# Side-chain swaps in a nanobody against a bacterial protein adenylyltransferase

The target is a bacterial protein adenylyltransferase: MRYIDQLIADFKKILKDNKKILAEKLAEILDNVNYLHPFREGNGRTQREFLRLLALEKGLTLNLNPPDNESVYERYMKGTIESDVKTLTELIFELINRNEK

The starting nanobody, numbered sequentially along its chain, is: QVQLVESGGGLVQAGGSLRLSCAASGSSLSLYSIGWYRQAPGKQRDFLAVISRRSNAFYADSVKGRFTISRDNAKNTAYLQMNSLKVEDTAVYYCAALDREDFSFRYWGQGTQVTVSS

Backbone model:
């Protein structure tokens, strides 16, 4: 079993009210799908769609590339380039809470 | 779509400085985050730095404090200022434009040679 398959299985077990834990696991999943060479494959759209669908299973909205917020995209870029799971967790947590509406 | 041409490479003694330019045509540089990479013979292409559309810069640890990436959108050009050069900085240097949707550097220049002599 691939490590990424275990992360996804763990995510599915997290209760939807535990948003900080959900954000942490989403950040770990994102970091793992990008760990090799994020600049070689051109898979960013597919990876973001995958995370969006995972978040949606928990009733959450997640958009890492909003057209009206360059700061979000810069934090996504920095967190990915540096493999900084903490920065990615904070970003994802902010995004899923902003979209509670 | 966007075409990139690097310039400013050459021969420099260790401890010296060079400023590389990345001139864009066919599209506005303002649409892209711009990165710099290098490739020494027999090695993989190494990430050096990236500058966002808002001019926020991020660096590889190996070049922090020595290299500075910048952009001048009015001149449709990005730059890499390289100070305190070392022999191990010898490589072909490439600039690249980041495709926002694919989150990948899709558009590349042809490269400019930098040779650092001891």

All structures and binding effects here are computed, and none is measured.

## N56K and F58Y

The first step swaps N56K and F58Y in CDR2, and predicted binding is weaker. In the starting design, N56 hydrogen-bonds to target E74, while F58 lies against target M77 and K78. The variant cannot be placed reliably, so the effect of the new charge cannot be separated from that of the added hydroxyl.

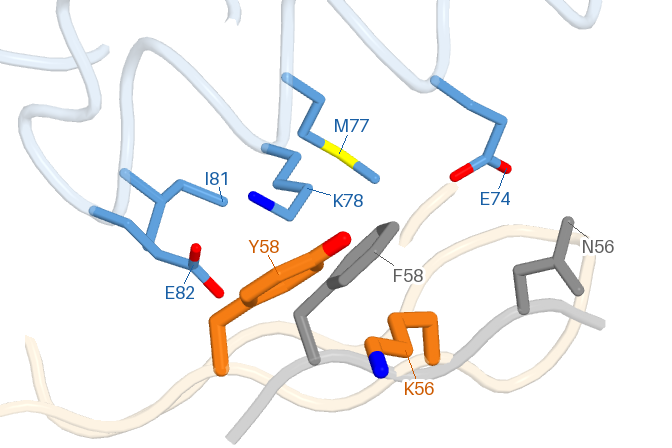
F58Y and N56K near target E74, M77 and K78, with old side chains gray, new ones orange and target residues blue. The close-ups each come from a single predicted structure, whose polar contacts are dashed; the text goes by what most predictions agree on, which may be fewer bonds.

## D102E and F105A

With D102E and F105A in CDR3, predicted binding is stronger, and this design becomes the running best. E102 keeps the backbone hydrogen bond to target G44 and the salt bridge to target R45, and its longer side chain now also rests against that arginine. A105 gives up most of the contact with target F39.

Elsewhere, binder Y37 and Q44 gain hydrogen bonds to the target's F39 backbone and R40, respectively, while some contacts with target S71 and Y73 disappear. Either swap could account for the gain.

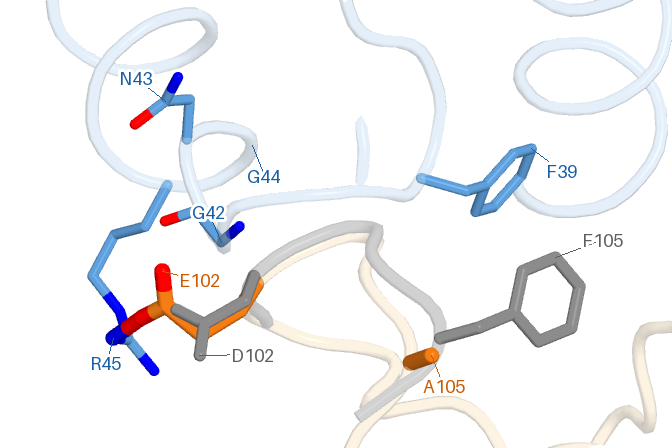
D102E and F105A beside target F39, G42, G44 and R45.

## R54T and E102D

Pairing R54T in CDR2 with E102D gives weaker predicted binding. R54 touches target E70 and forms a salt bridge with target E74, whereas threonine offers only a hydrogen bond to E74. Since D102 retains the glutamate's contacts, the lost positive charge beside this acidic helix is the likelier cause.

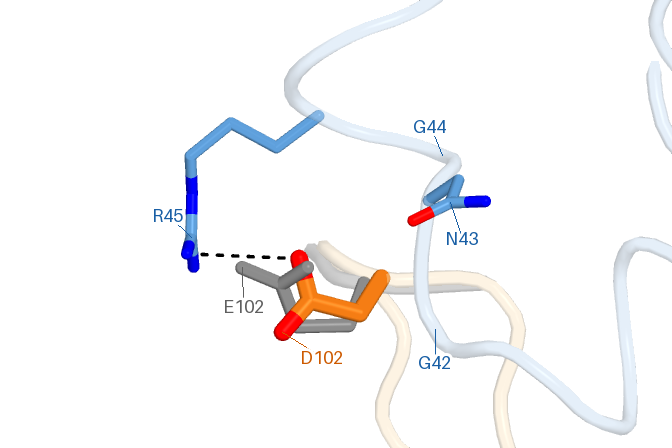
E102D beside target G42, N43, G44 and R45.

## F58M and F103A

Predicted binding is much weaker after F58M and F103A. In the running best, F58 covers target E74, M77, K78 and I81, and F103 sits among target F39, Y73, Y76, M77 and T80. The variant has no dependable placement, but removing both rings plausibly leaves this largely hydrophobic surface poorly filled.

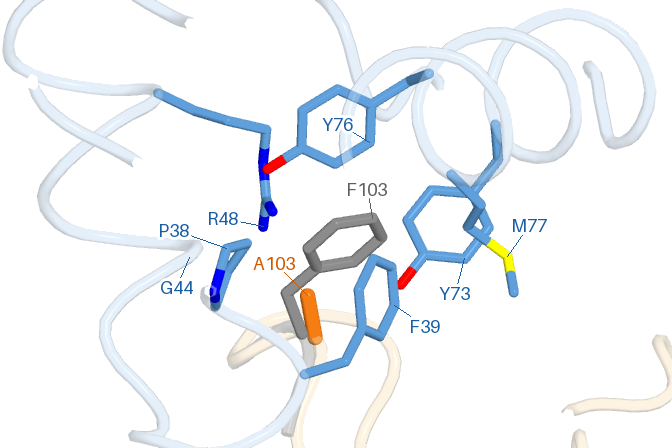
F103A near target F39, Y73, Y76 and M77.

## E102D and S104I

The CDR3 swaps E102D and S104I make predicted binding weaker. Isoleucine rests on target E41 and G42, where serine only grazes F39 and G42. However, D102 loses contact with G42 and the backbone bond to target G44, and binder E101 loses its backbone bond to target R45. The added bulk may displace the loop, since aspartate keeps the G44 bond in other designs.

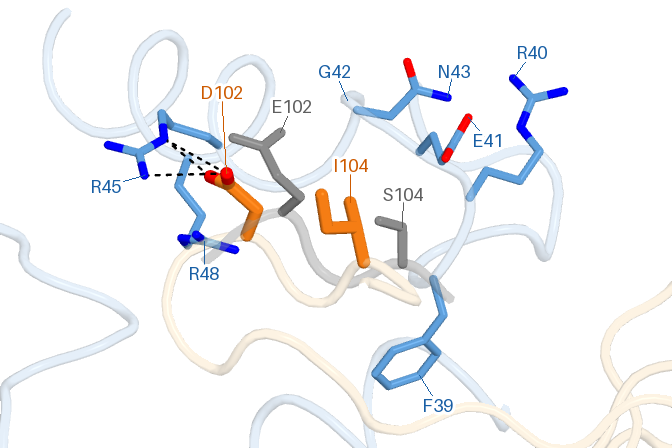
E102D and S104I beside target E41, G42 and R45.

## R53H and F58Q

R53H and F58Q, both in CDR2, leave predicted binding far weaker. Histidine is shorter and mostly uncharged, a poor substitute in the salt bridge from R53 to target E70. Glutamine puts a polar group where F58 meets target M77 and I81. Both explanations are inferences, as the variant's position is uncertain.

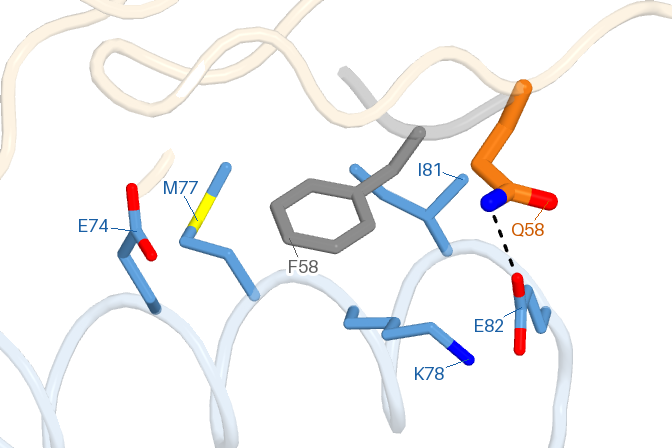
F58Q near target E74, M77, K78 and I81.

## L29F and F103M

Stronger predicted binding follows L29F in CDR1 and F103M in CDR3, and both enter the running best. Neither leucine nor phenylalanine at position 29 touches the target consistently. M103 keeps the ring's contacts with target F39, Y73, Y76 and M77 but loses T80. A flexible hydrophobic side chain evidently fits here, although the contacts do not explain the improvement.

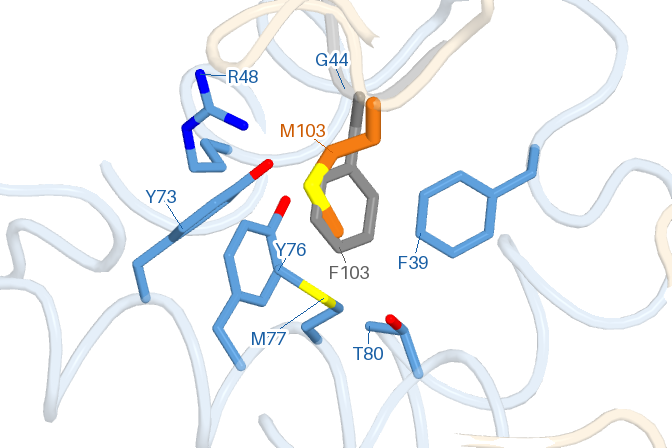
F103M among target F39, Y73, Y76, M77 and T80.

## L98Q and E102Q

When CDR3 takes L98Q and E102Q, predicted binding becomes much weaker, and no reliable complex emerges. L98 makes a nonpolar contact with target F39, for which glutamine is probably less suited. Q102 keeps the length of glutamate but lacks the charge for a salt bridge to target R45.

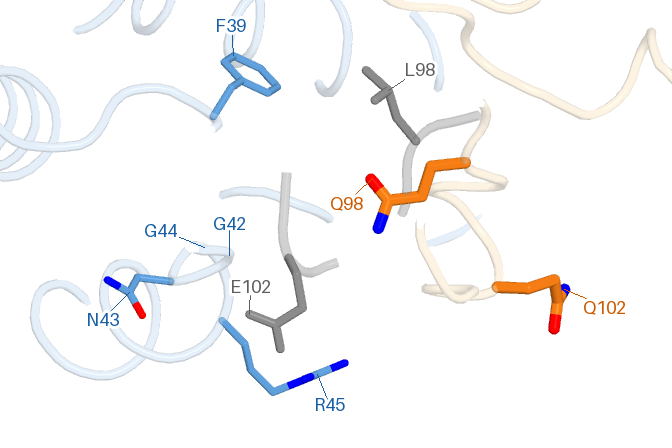
E102Q and L98Q, overlaid on the earlier design's pose, near target F39, G44 and R45.

## R100E and M103V

The next step, R100E with M103V in CDR3, yields far weaker predicted binding. R100 hydrogen-bonds to target N65 and the backbone of P66 and N69, lies against Y73 and pairs with E70. Glutamate would be expected to repel E70, and valine may be too short to fill the space M103 occupies. The variant is too uncertainly placed to confirm either idea.

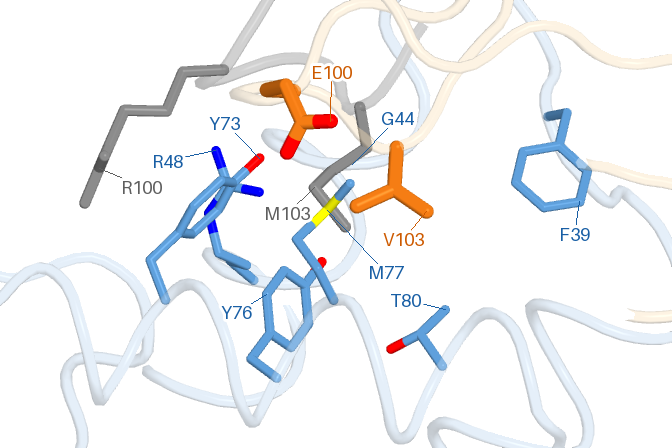
M103V and R100E, with target F39, Y73, Y76 and M77.

## N56F and A105F

N56F in CDR2 and A105F in CDR3 make predicted binding stronger and are carried forward. F56 trades the hydrogen bond to target E74 for contact with E74 and K78, probably along their aliphatic stems. The restored F105 now meets target I81, rather than F39 as at the start, where alanine has no consistent partner.

Binder F58 also reaches target E82 and binder L98 reaches target M77, while framework contacts with target F39 are lost. Broader coverage of the helix may explain the gain, but neither ring is tested alone.

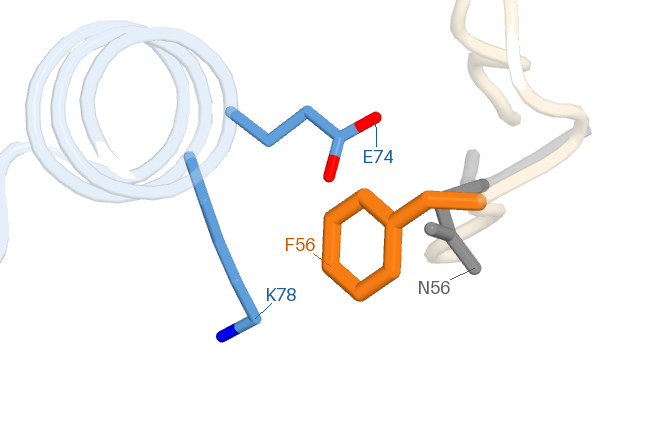
N56F beside target E74 and K78.

## Y59I and S104E

Predicted binding is far weaker with Y59I in CDR2 and S104E in CDR3. Y59 only brushes target E82, and isoleucine loses even that. E104, like serine, stays at the fringe of target F39 and G42. These small contact changes do not account for so large a loss.

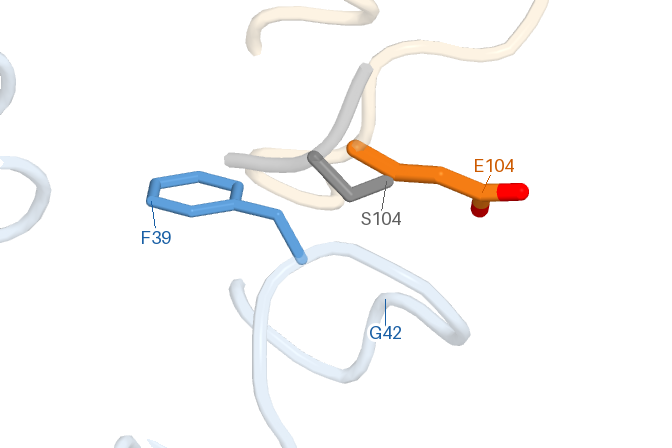
S104E near target F39 and G42.

## R54K and L98I

The conservative swaps R54K in CDR2 and L98I in CDR3 give much weaker predicted binding. K54 still touches target E70 but loses the salt bridge to E74. I98 merely skims target Y73, M77 and I81, whereas leucine sits against M77. Side-chain shape appears to matter beyond charge or hydrophobicity at one or both positions.

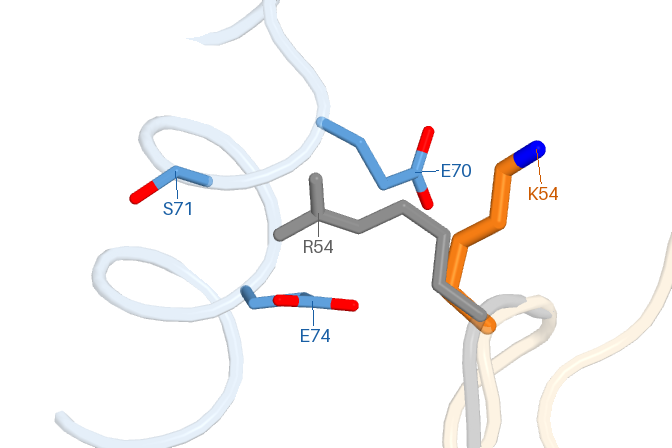
R54K beside target E70, S71 and E74.

## R53K and Y59D

After R53K and Y59D in CDR2, predicted binding is essentially unchanged, and the running best stands. Lysine preserves the salt bridge to target E70, suggesting that either basic residue serves here. D59, like tyrosine, makes only marginal contact with target E82.

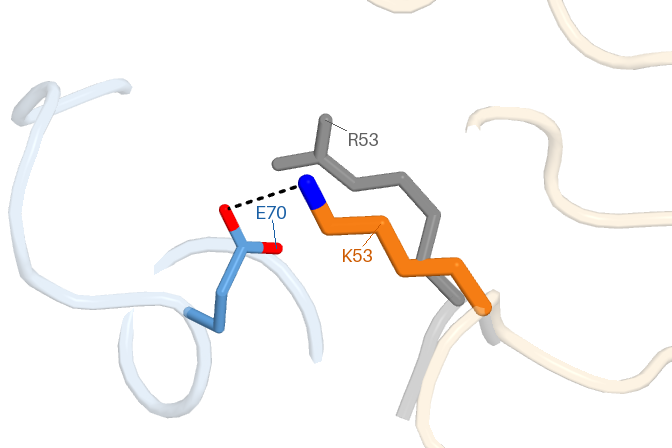
R53K beside target E70.

## S52N and E102D

Combining S52N in CDR2 with E102D makes predicted binding much weaker, with no trustworthy pose. S52 hydrogen-bonds to target E74, and the larger asparagine may crowd it. E102 now hydrogen-bonds to the backbone of target N43 and G44, which the shorter aspartate may not reach.

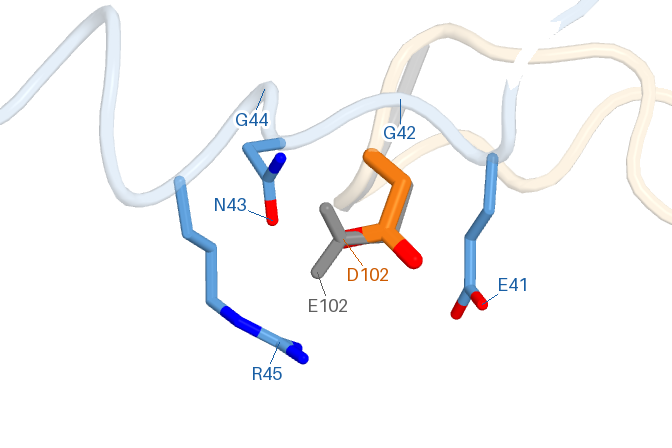
E102D near target G42, N43, G44 and R45.

## R53W and E102P

R53W in CDR2 and E102P in CDR3 produce far weaker predicted binding. Tryptophan cannot form the salt bridge to target E70. Proline has neither a charge for target R45 nor a backbone NH to donate, so it probably disrupts pairing with target G44. The variant's binding mode remains unresolved.

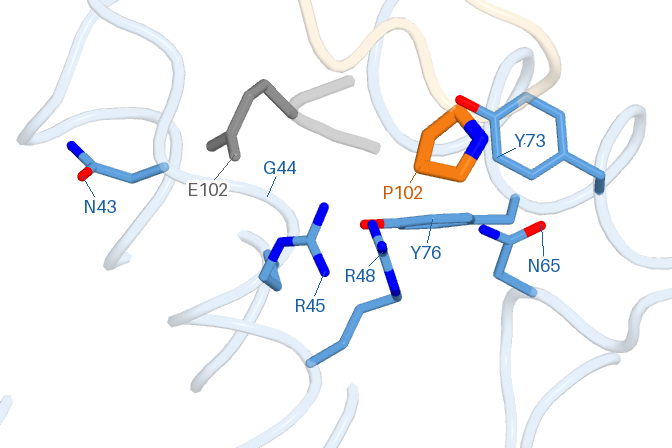
E102P, overlaid on the earlier design's pose, near target N43, G44 and R45.

## R54H and R100L

Predicted binding is much weaker with R54H in CDR2 and R100L in CDR3. The arginines form salt bridges to target E74 and E70, respectively, and leucine also lacks a polar side chain for target N65. Losing these partners probably explains why the variant finds no well-defined position.

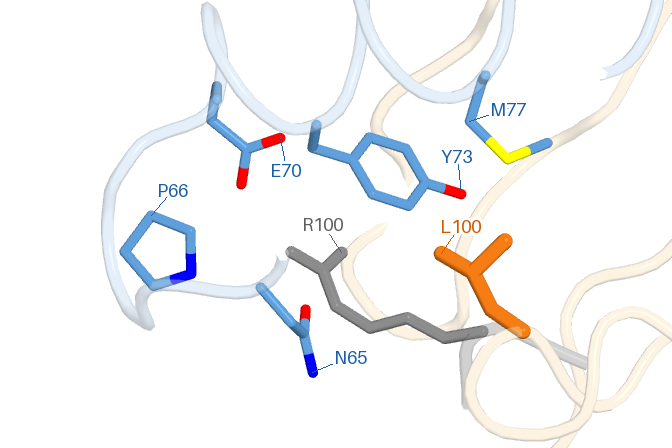
R100L near target N65, E70 and Y73.

## S33P and R54Q

S33P in CDR1 and R54Q in CDR2 result in far weaker predicted binding and an uncertain complex. S33 only grazes target M77, so proline might act through backbone shape. Neutral glutamine cannot replace the salt bridge from R54 to target E74.

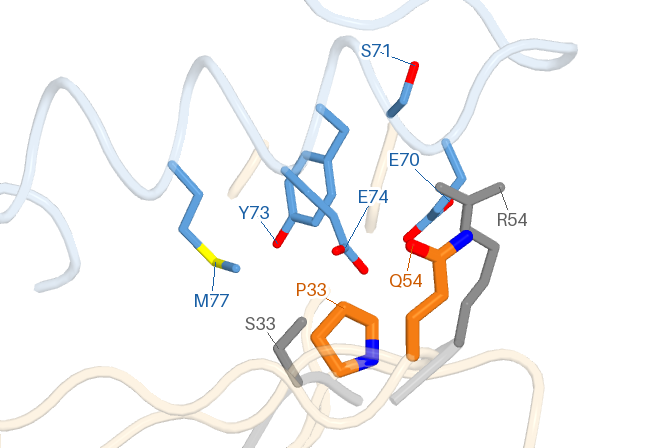
R54Q and S33P near target E70, E74 and M77.

## The resulting design

The best design overall is: QVQLVESGGGLVQAGGSLRLSCAASGSSFSLYSIGWYRQAPGKQRDFLAVISRRSFAFYADSVKGRFTISRDNAKNTAYLQMNSLKVEDTAVYYCAALDREEMSFRYWGQGTQVTVSS

It carries L29F, N56F, D102E and F103M, with F105 restored. Its predicted binding is much stronger than the start's, although the modelled interface is only moderately certain and places binder R45 near the like-charged target R40.

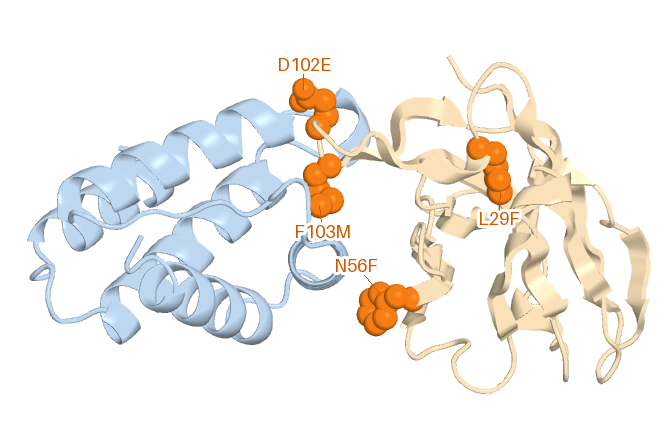
The final complex, with the target pale blue, the binder pale orange and side chains that differ from the start as orange spheres.

## What the target wants from a binder

The predictions favor positive charge facing target E70 and E74: arginine at binder positions 54 and 100, and arginine or lysine at 53, with a small hydrogen-bonding serine at 52. They favor glutamates at binder 101 and 102, which pair with the backbone of target G44 and R45 and with the charges of target R45 and R48.

Along the target helix from Y73 to I81, the favored binder residues are hydrophobic: phenylalanine at 47, 56, 58 and 105, leucine at 98, and methionine or phenylalanine at 103.

Because all swaps come in pairs, individual preferences remain tentative. The predictions argue against removing the salt bridges, shrinking position 103, making 58 or 98 polar, enlarging 104, or placing proline at 102.